Minibinder variants against an ArsR family transcriptional regulator

An isoleucine on a target loop is the most distinctive residue of this site, with side chains from the binder's second and third helices gathered around it. The target is an ArsR family transcriptional regulator from Methanomicrobia, and the binder is a 91-residue minibinder. All structures here are modelled, and every effect on binding is computed rather than measured.

Target sequence: MNSSLNDINYEKLEKLPPSAKLVFKTLEANGQMTQKDIIRETILPSRTVRYALNRLKEEKILLERFYFLDSRQSLYEIKRPMSNALAV

Starting binder: SAEREFRRKLERAERLKEEAKTMDKESSNRLIKKINVATSYFLNEFRKYERLMREGKYKEAEKEHRELMKLFQEFLDNIQRIIEEYRRRHQ

In silico complex, binder last:
Amino acid sequence: MNSSLNDINYEKLEKLPPSAKLVFKTLEANGQMTQKDIIRETILPSRTVRYALNRLKEEKILLERFYFLDSRQSLYEIKRPMSNALAV
Amino acid sequence: SAEREFRRKLERAERLKEEAKTMDKESSNRLIKKINVATSYFLNEFRKYERLMREGKYKEAEKEHRELMKLFQEFLDNIQRIIEEYRRRHQ
């Protein structure tokens, strides 16, 4: 498996606050989510979720997309490992 | 103690699950499931705190515990608000 990239993500994650870890686990389990979806699923205050998302973005764990920029919401998901680890 | 503070928050979570049972069945089930998922996660984080303490990493453990308790408290307060708003709307 792509254990080296996963090890790096979990290593970074261990140093992050619990809020960021919970948001990460929520995205891992549910796939793509908006900030509103994450707040609804985690039951955390919106400010806490925004902080957690910013921390995950700073560590480059997270992919943020604007769905055709006509959505006023961003979609978040965990960055998947580089596919070159699967190119055997 | 850290264990006693964590236990008190788990007990509050149990009480809030009982309160949630006064909501309609579908809303109650959804909320209880979210409480169970979150508290399972908080328990796993508390086990990490205990591990850090056994390893002698006291400053790291204390910071982890402080952040965890803050997060757990925020979660519980929001659960309580959700139940209270539900009851206000159905009065």

Each trial makes one mutation in the template, meaning the best binder so far.

Trial 1. Versus the starting template, Glu64 to Leu is predicted to bind better. The glutamate, on helix 3, only grazes target Pro18 and Lys21, whereas leucine settles against Pro18. A proline ring offers a nonpolar surface, which probably suits a hydrocarbon side chain better than a carboxylate. Leu64 is carried forward.

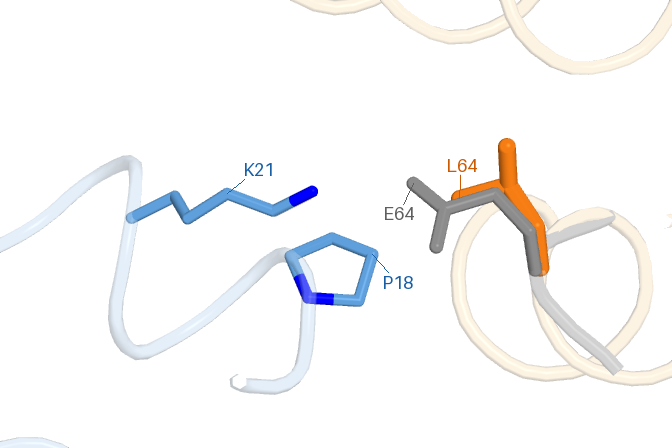
Glu64 to Leu, with the old side chain in gray, the new one in orange, and target Pro18 and Lys21 in blue. These views use one predicted model apiece and draw its polar contacts as dashes; only those that persist from model to model count as bonds in the text.

Trial 2. Phe75 to Trp seems to diminish the predicted affinity. The helix 3 phenylalanine rests on target Ile43, the loop isoleucine. Tryptophan keeps that contact, reaches target Leu44 and hydrogen-bonds to the backbone of target Thr42. These added contacts do not explain the loss, though the larger ring may fit the loop less comfortably. Phe75 stays.

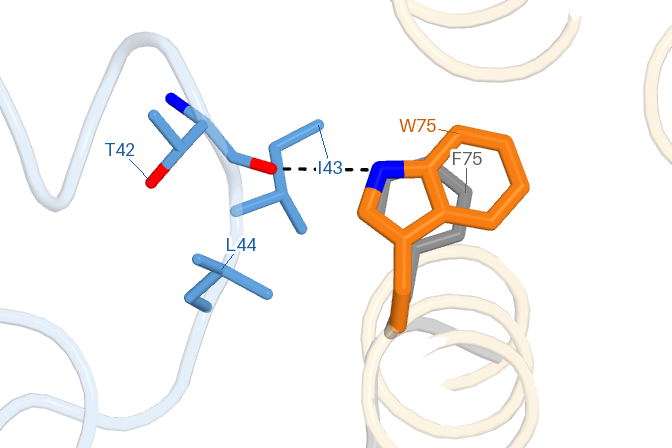
Phe75 to Trp beside target Thr42, Ile43 and Leu44.

Trial 3. When Lys48 to Arg is applied, modelled binding should persist about unchanged. On helix 2, either residue forms a salt bridge with target Glu14 while lying near the like charge of target Lys21. The mutation preserves both the attraction and the possible repulsion, and the template keeps lysine.

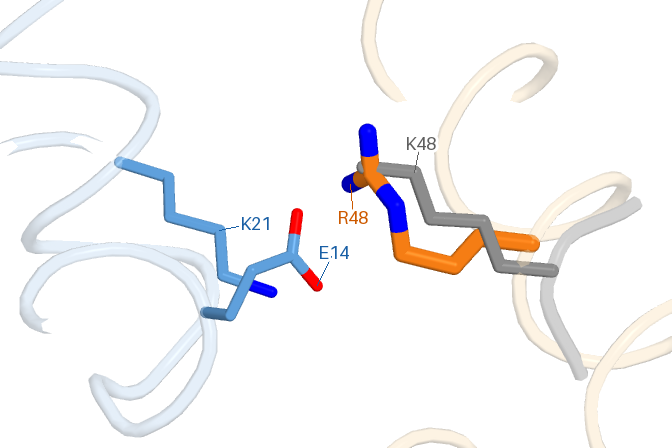
Lys48 to Arg with target Glu14 and Lys21.

Trial 4. With Glu67 to Tyr in place, the binder is expected to bind the target far worse. The glutamate on helix 3 lies against target Pro17 and Pro18, but the tyrosine variant cannot be placed reliably on the target. An aromatic ring may crowd the prolines, although there are no dependable new contacts to check this against. Glu67 is retained.

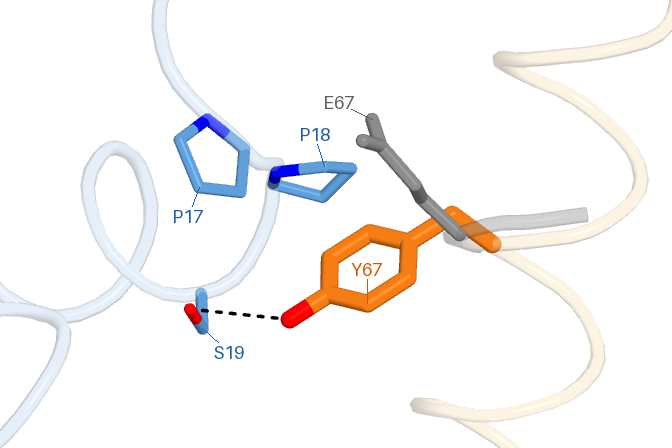
Glu67 to Tyr near target Pro17, Pro18 and Ser19.

Trial 5. Versus the template, Ile79 to Val is predicted to bind far better. Both side chains meet target Ile43 from helix 3, so the contacts alone do not account for so large a gain. Valine keeps the branched, nonpolar shape with one carbon fewer, perhaps letting the helix sit more easily against the loop. Val79 joins the template.

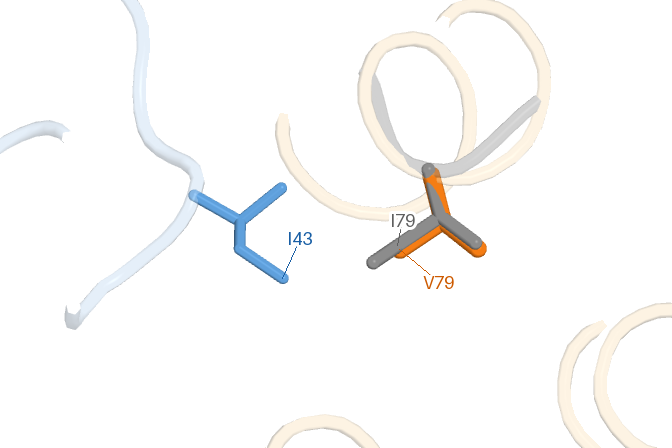
Ile79 to Val next to target Ile43.

Trial 6. Lys48 to Leu seems to leave the computed affinity intact. The salt bridge to target Glu14 disappears, and leucine merely brushes target Lys21. Removing the charge also removes any repulsion from Lys21, so the effects may cancel, or the bridge may simply be worth little. The mutation is not kept.

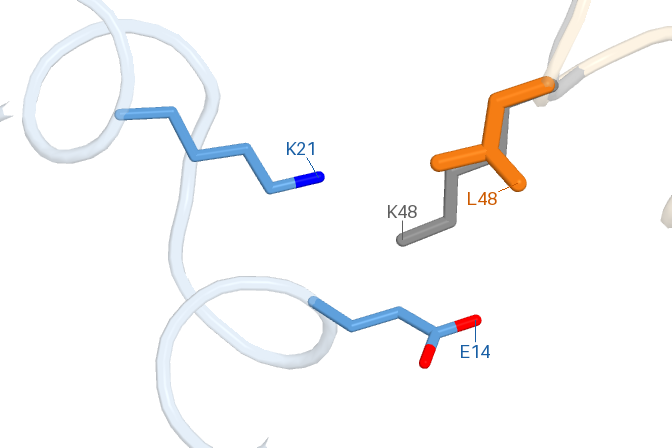
Lys48 to Leu beside target Glu14 and Lys21.

Trial 7. When Lys48 to His is applied, predicted binding should hold roughly steady. Histidine trades the lysine's salt bridge for glancing contact with target Glu14 and Lys21. It is shorter and mostly neutral, which again suggests that this position does not need a positive charge. Lys48 remains.

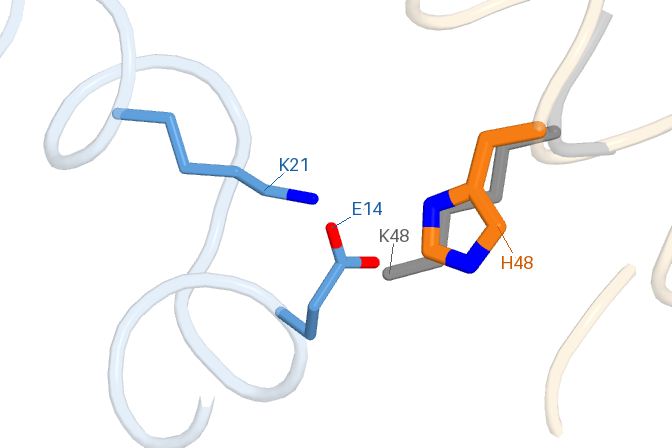
Lys48 to His, shown with target Glu14 and Lys21.

Trial 8. With Asn78 to Tyr in place, the binder is computed to bind far worse. The helix 3 asparagine leans on target Ile43 and hydrogen-bonds to its backbone, while the tyrosine variant has no trustworthy bound arrangement. A short amide suits a close approach to the main chain, and a bulky phenol probably cannot reproduce that geometry. Asn78 stays.

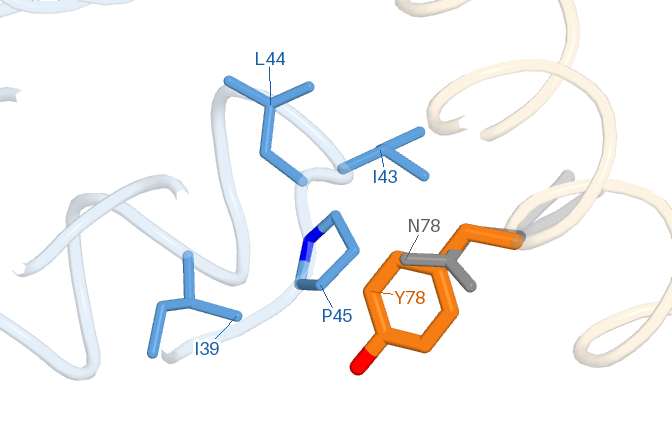
Asn78 to Tyr among target Ile39, Ile43, Leu44 and Pro45.

Trial 9. Versus the template, Lys34 to Glu is predicted to bind far worse. From helix 2, lysine donates a hydrogen bond to the backbone of target Arg40 and lies along target Glu41 and Ile43. The variant's placement on the target is uncertain. Glutamate cannot donate that bond and would bring negative charge toward Glu41, either of which could underlie the loss. Lys34 is retained.

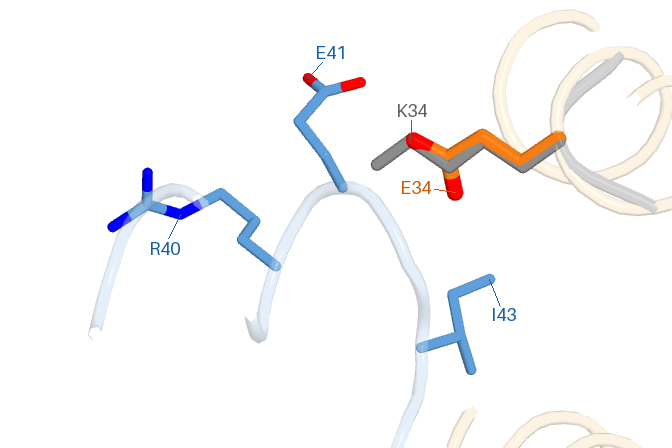
Lys34 to Glu near target Arg40, Glu41 and Ile43.

Trial 10. Glu50 to Gln seems to leave the modelled affinity where it is. Neither residue at this helix 2 position makes lasting contact with the target, so the charge probably matters little to the interface. The template is unchanged.

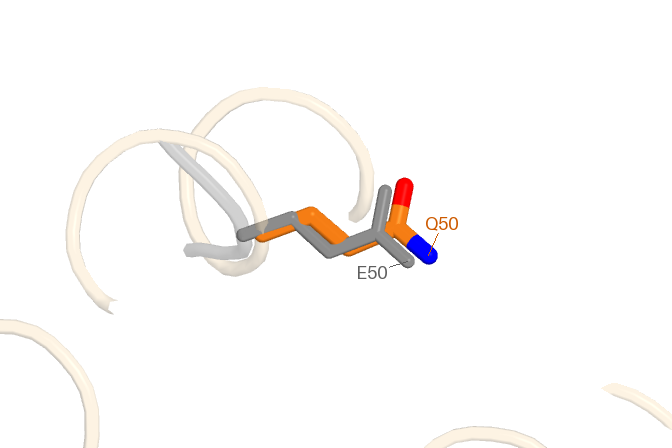
Glu50 to Gln, with no target residue close enough to draw.

Trial 11. When Lys48 to Ala is applied, binding is expected to stay about the same. Alanine gives up the bridge to target Glu14, sheds the charge near target Lys21 and makes no consistent contact of its own. Together with arginine, leucine and histidine, it implies that this side chain contributes little on balance. Lysine is kept.

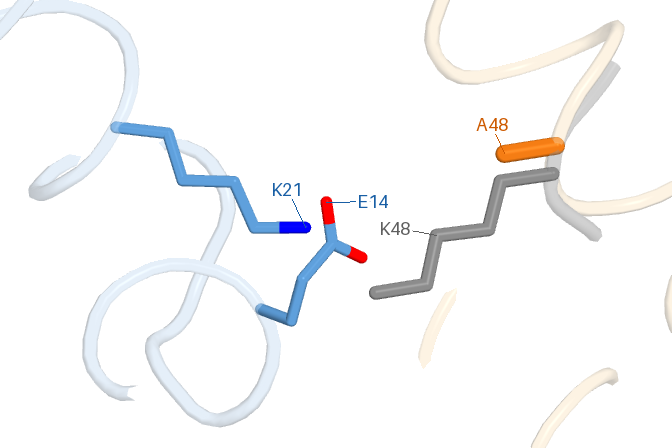
Lys48 to Ala alongside target Glu14 and Lys21.

Trial 12. With Phe75 to Tyr in place, the binder is predicted to bind far worse. In this template phenylalanine touches target Thr42 and Ile43, and tyrosine keeps both while adding Leu44. The contacts give no clear cause, but the hydroxyl may be costly to bury. Tyrosine and tryptophan both add bulk and a polar group where a plain phenyl ring appears preferable. Phe75 stays.

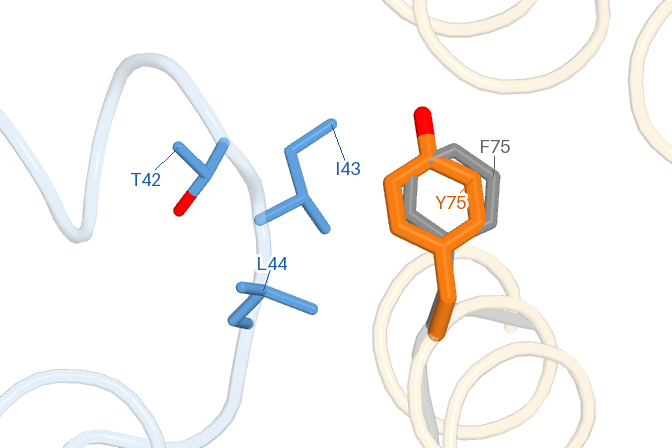
Phe75 to Tyr against target Thr42, Ile43 and Leu44.

Trial 13. Versus the template, Tyr41 to Val is computed to bind better. The helix 2 tyrosine hydrogen-bonds to the backbone of target Pro18 and spreads across Pro18, Lys21, Leu22 and Lys25. Valine lets go of Pro18 but keeps the rest. Binder Ala38 and Phe42 now reach target Leu22, and binder Glu45 reaches Pro18. On helix 3, Glu67 loses its packing against Pro18, as does Asn78 against target Ile43. The smaller side chain may let helix 2 seat more closely, outweighing the lost hydrogen bond. Val41 is carried forward.

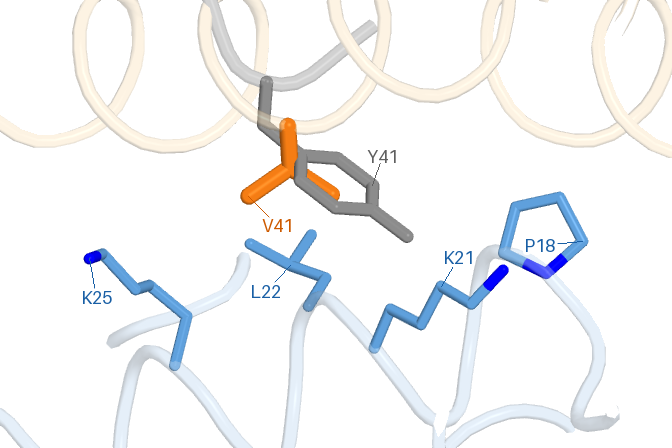
Tyr41 to Val facing target Pro18, Lys21, Leu22 and Lys25.

Trial 14. Val37 to Leu seems to leave the predicted affinity intact. Valine, on helix 2, skims target Leu22 and Lys25. Leucine makes fuller contact with Lys25, and binder Lys34 gains a salt bridge to target Glu41. Such contacts with flexible, charged side chains may add little net stability. Val37 remains.

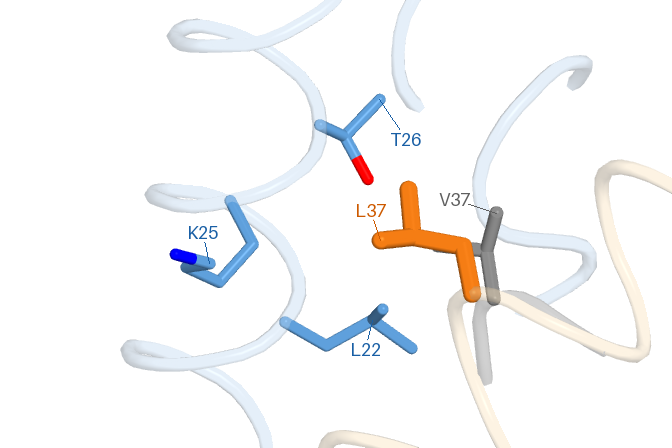
Val37 to Leu near target Leu22, Lys25 and Thr26.

Trial 15. When Leu71 to Trp is applied, modelled binding should weaken greatly. The helix 3 leucine nestles among target Pro18, Ser19 and Leu44, and tryptophan extends to target Leu22 as well. Binder Lys34 gains a salt bridge to target Glu41, while binder Val41 and Phe75 pick up target Pro18 and Thr42, respectively. However, binder Phe42 loses Leu22 and Phe75 loses Leu44. The large indole plausibly displaces neighbours that already fit well. Leu71 is retained.

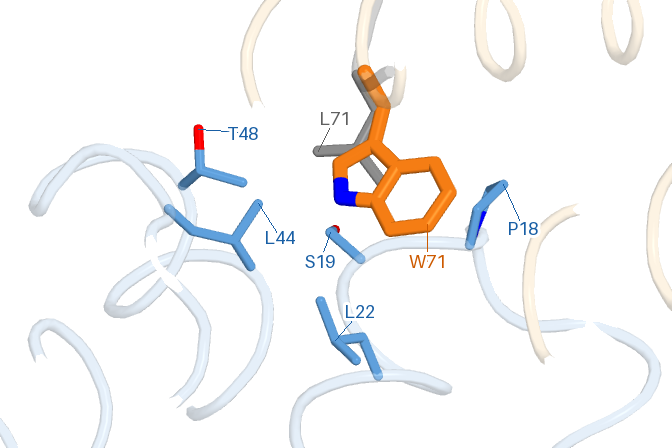
Leu71 to Trp among target Pro18, Ser19, Leu22, Leu44 and Thr48.

Trial 16. With Arg30 to Lys in place, the modelled binder plausibly binds the target about the same. This helix 2 position keeps its positive charge and has no persistent target contact before or after. The template keeps arginine.

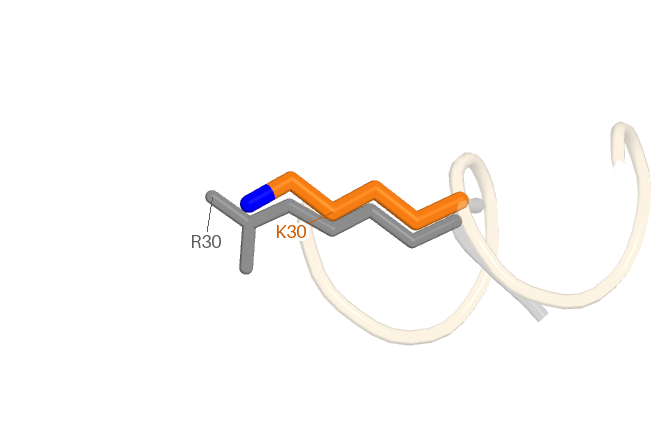
Arg30 to Lys, with no target residue near enough to be shown.

Trial 17. Versus the template, Arg51 to Pro is predicted to bind about equally well. The arginine on helix 2 forms a salt bridge with target Glu14, whereas proline finds no stable partner. Binder Lys48 also loses its packing on Glu14 and its hydrogen bond to that residue's backbone, and binder Leu64 comes off target Pro18. Given these losses and proline's tendency to disturb helices, the contacts do not explain the neutral result. Arg51 stays.

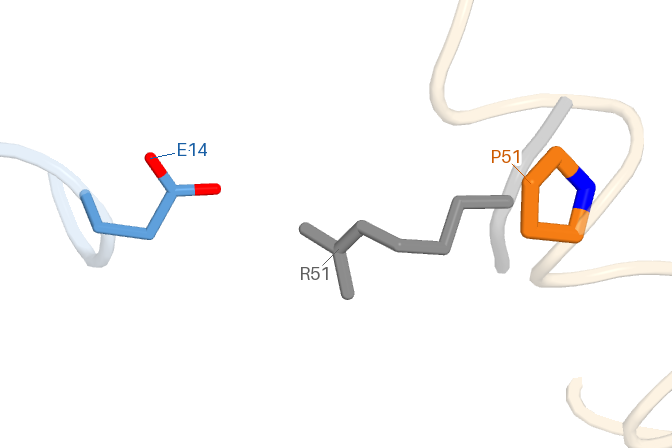
Arg51 to Pro with target Glu14.

The best design overall is the template from trial 13, which carries Glu64 to Leu, Ile79 to Val and Tyr41 to Val. It is predicted to bind far better than the start, and its interface is modelled with confidence.

Final binder: SAEREFRRKLERAERLKEEAKTMDKESSNRLIKKINVATSVFLNEFRKYERLMREGKYKEAEKLHRELMKLFQEFLDNVQRIIEEYRRRHQ

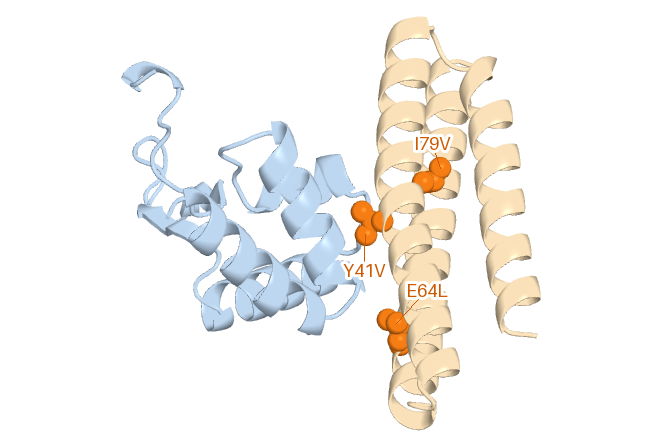
The whole final complex, with the target in pale blue, the binder in pale orange and the side chains that differ from the start as orange spheres.

Against this target, the predictions favor closely fitted nonpolar side chains over the Ile43 loop and the helix bearing Pro18 and Leu22. At the loop, they favor binder Val79 and the plain aromatic ring of Phe75, with Ile82 alongside. They also favor keeping binder Lys34 and Asn78, whose side chains hydrogen-bond to the target backbone. Along the target helix, they favor a compact valine at binder position 41 and leucine at 64, with Leu71 spanning helix and loop.

The binder's salt bridges to target Glu14 appear individually dispensable, and positions 30, 37 and 50 tolerate the conservative mutations tried. The predictions argue against reversing the charge at binder position 34, placing large aromatics at 67, 71 or 78, and using a bigger or more polar ring at 75. Throughout, they appear to reward a side chain that fits over one that merely touches more of the target.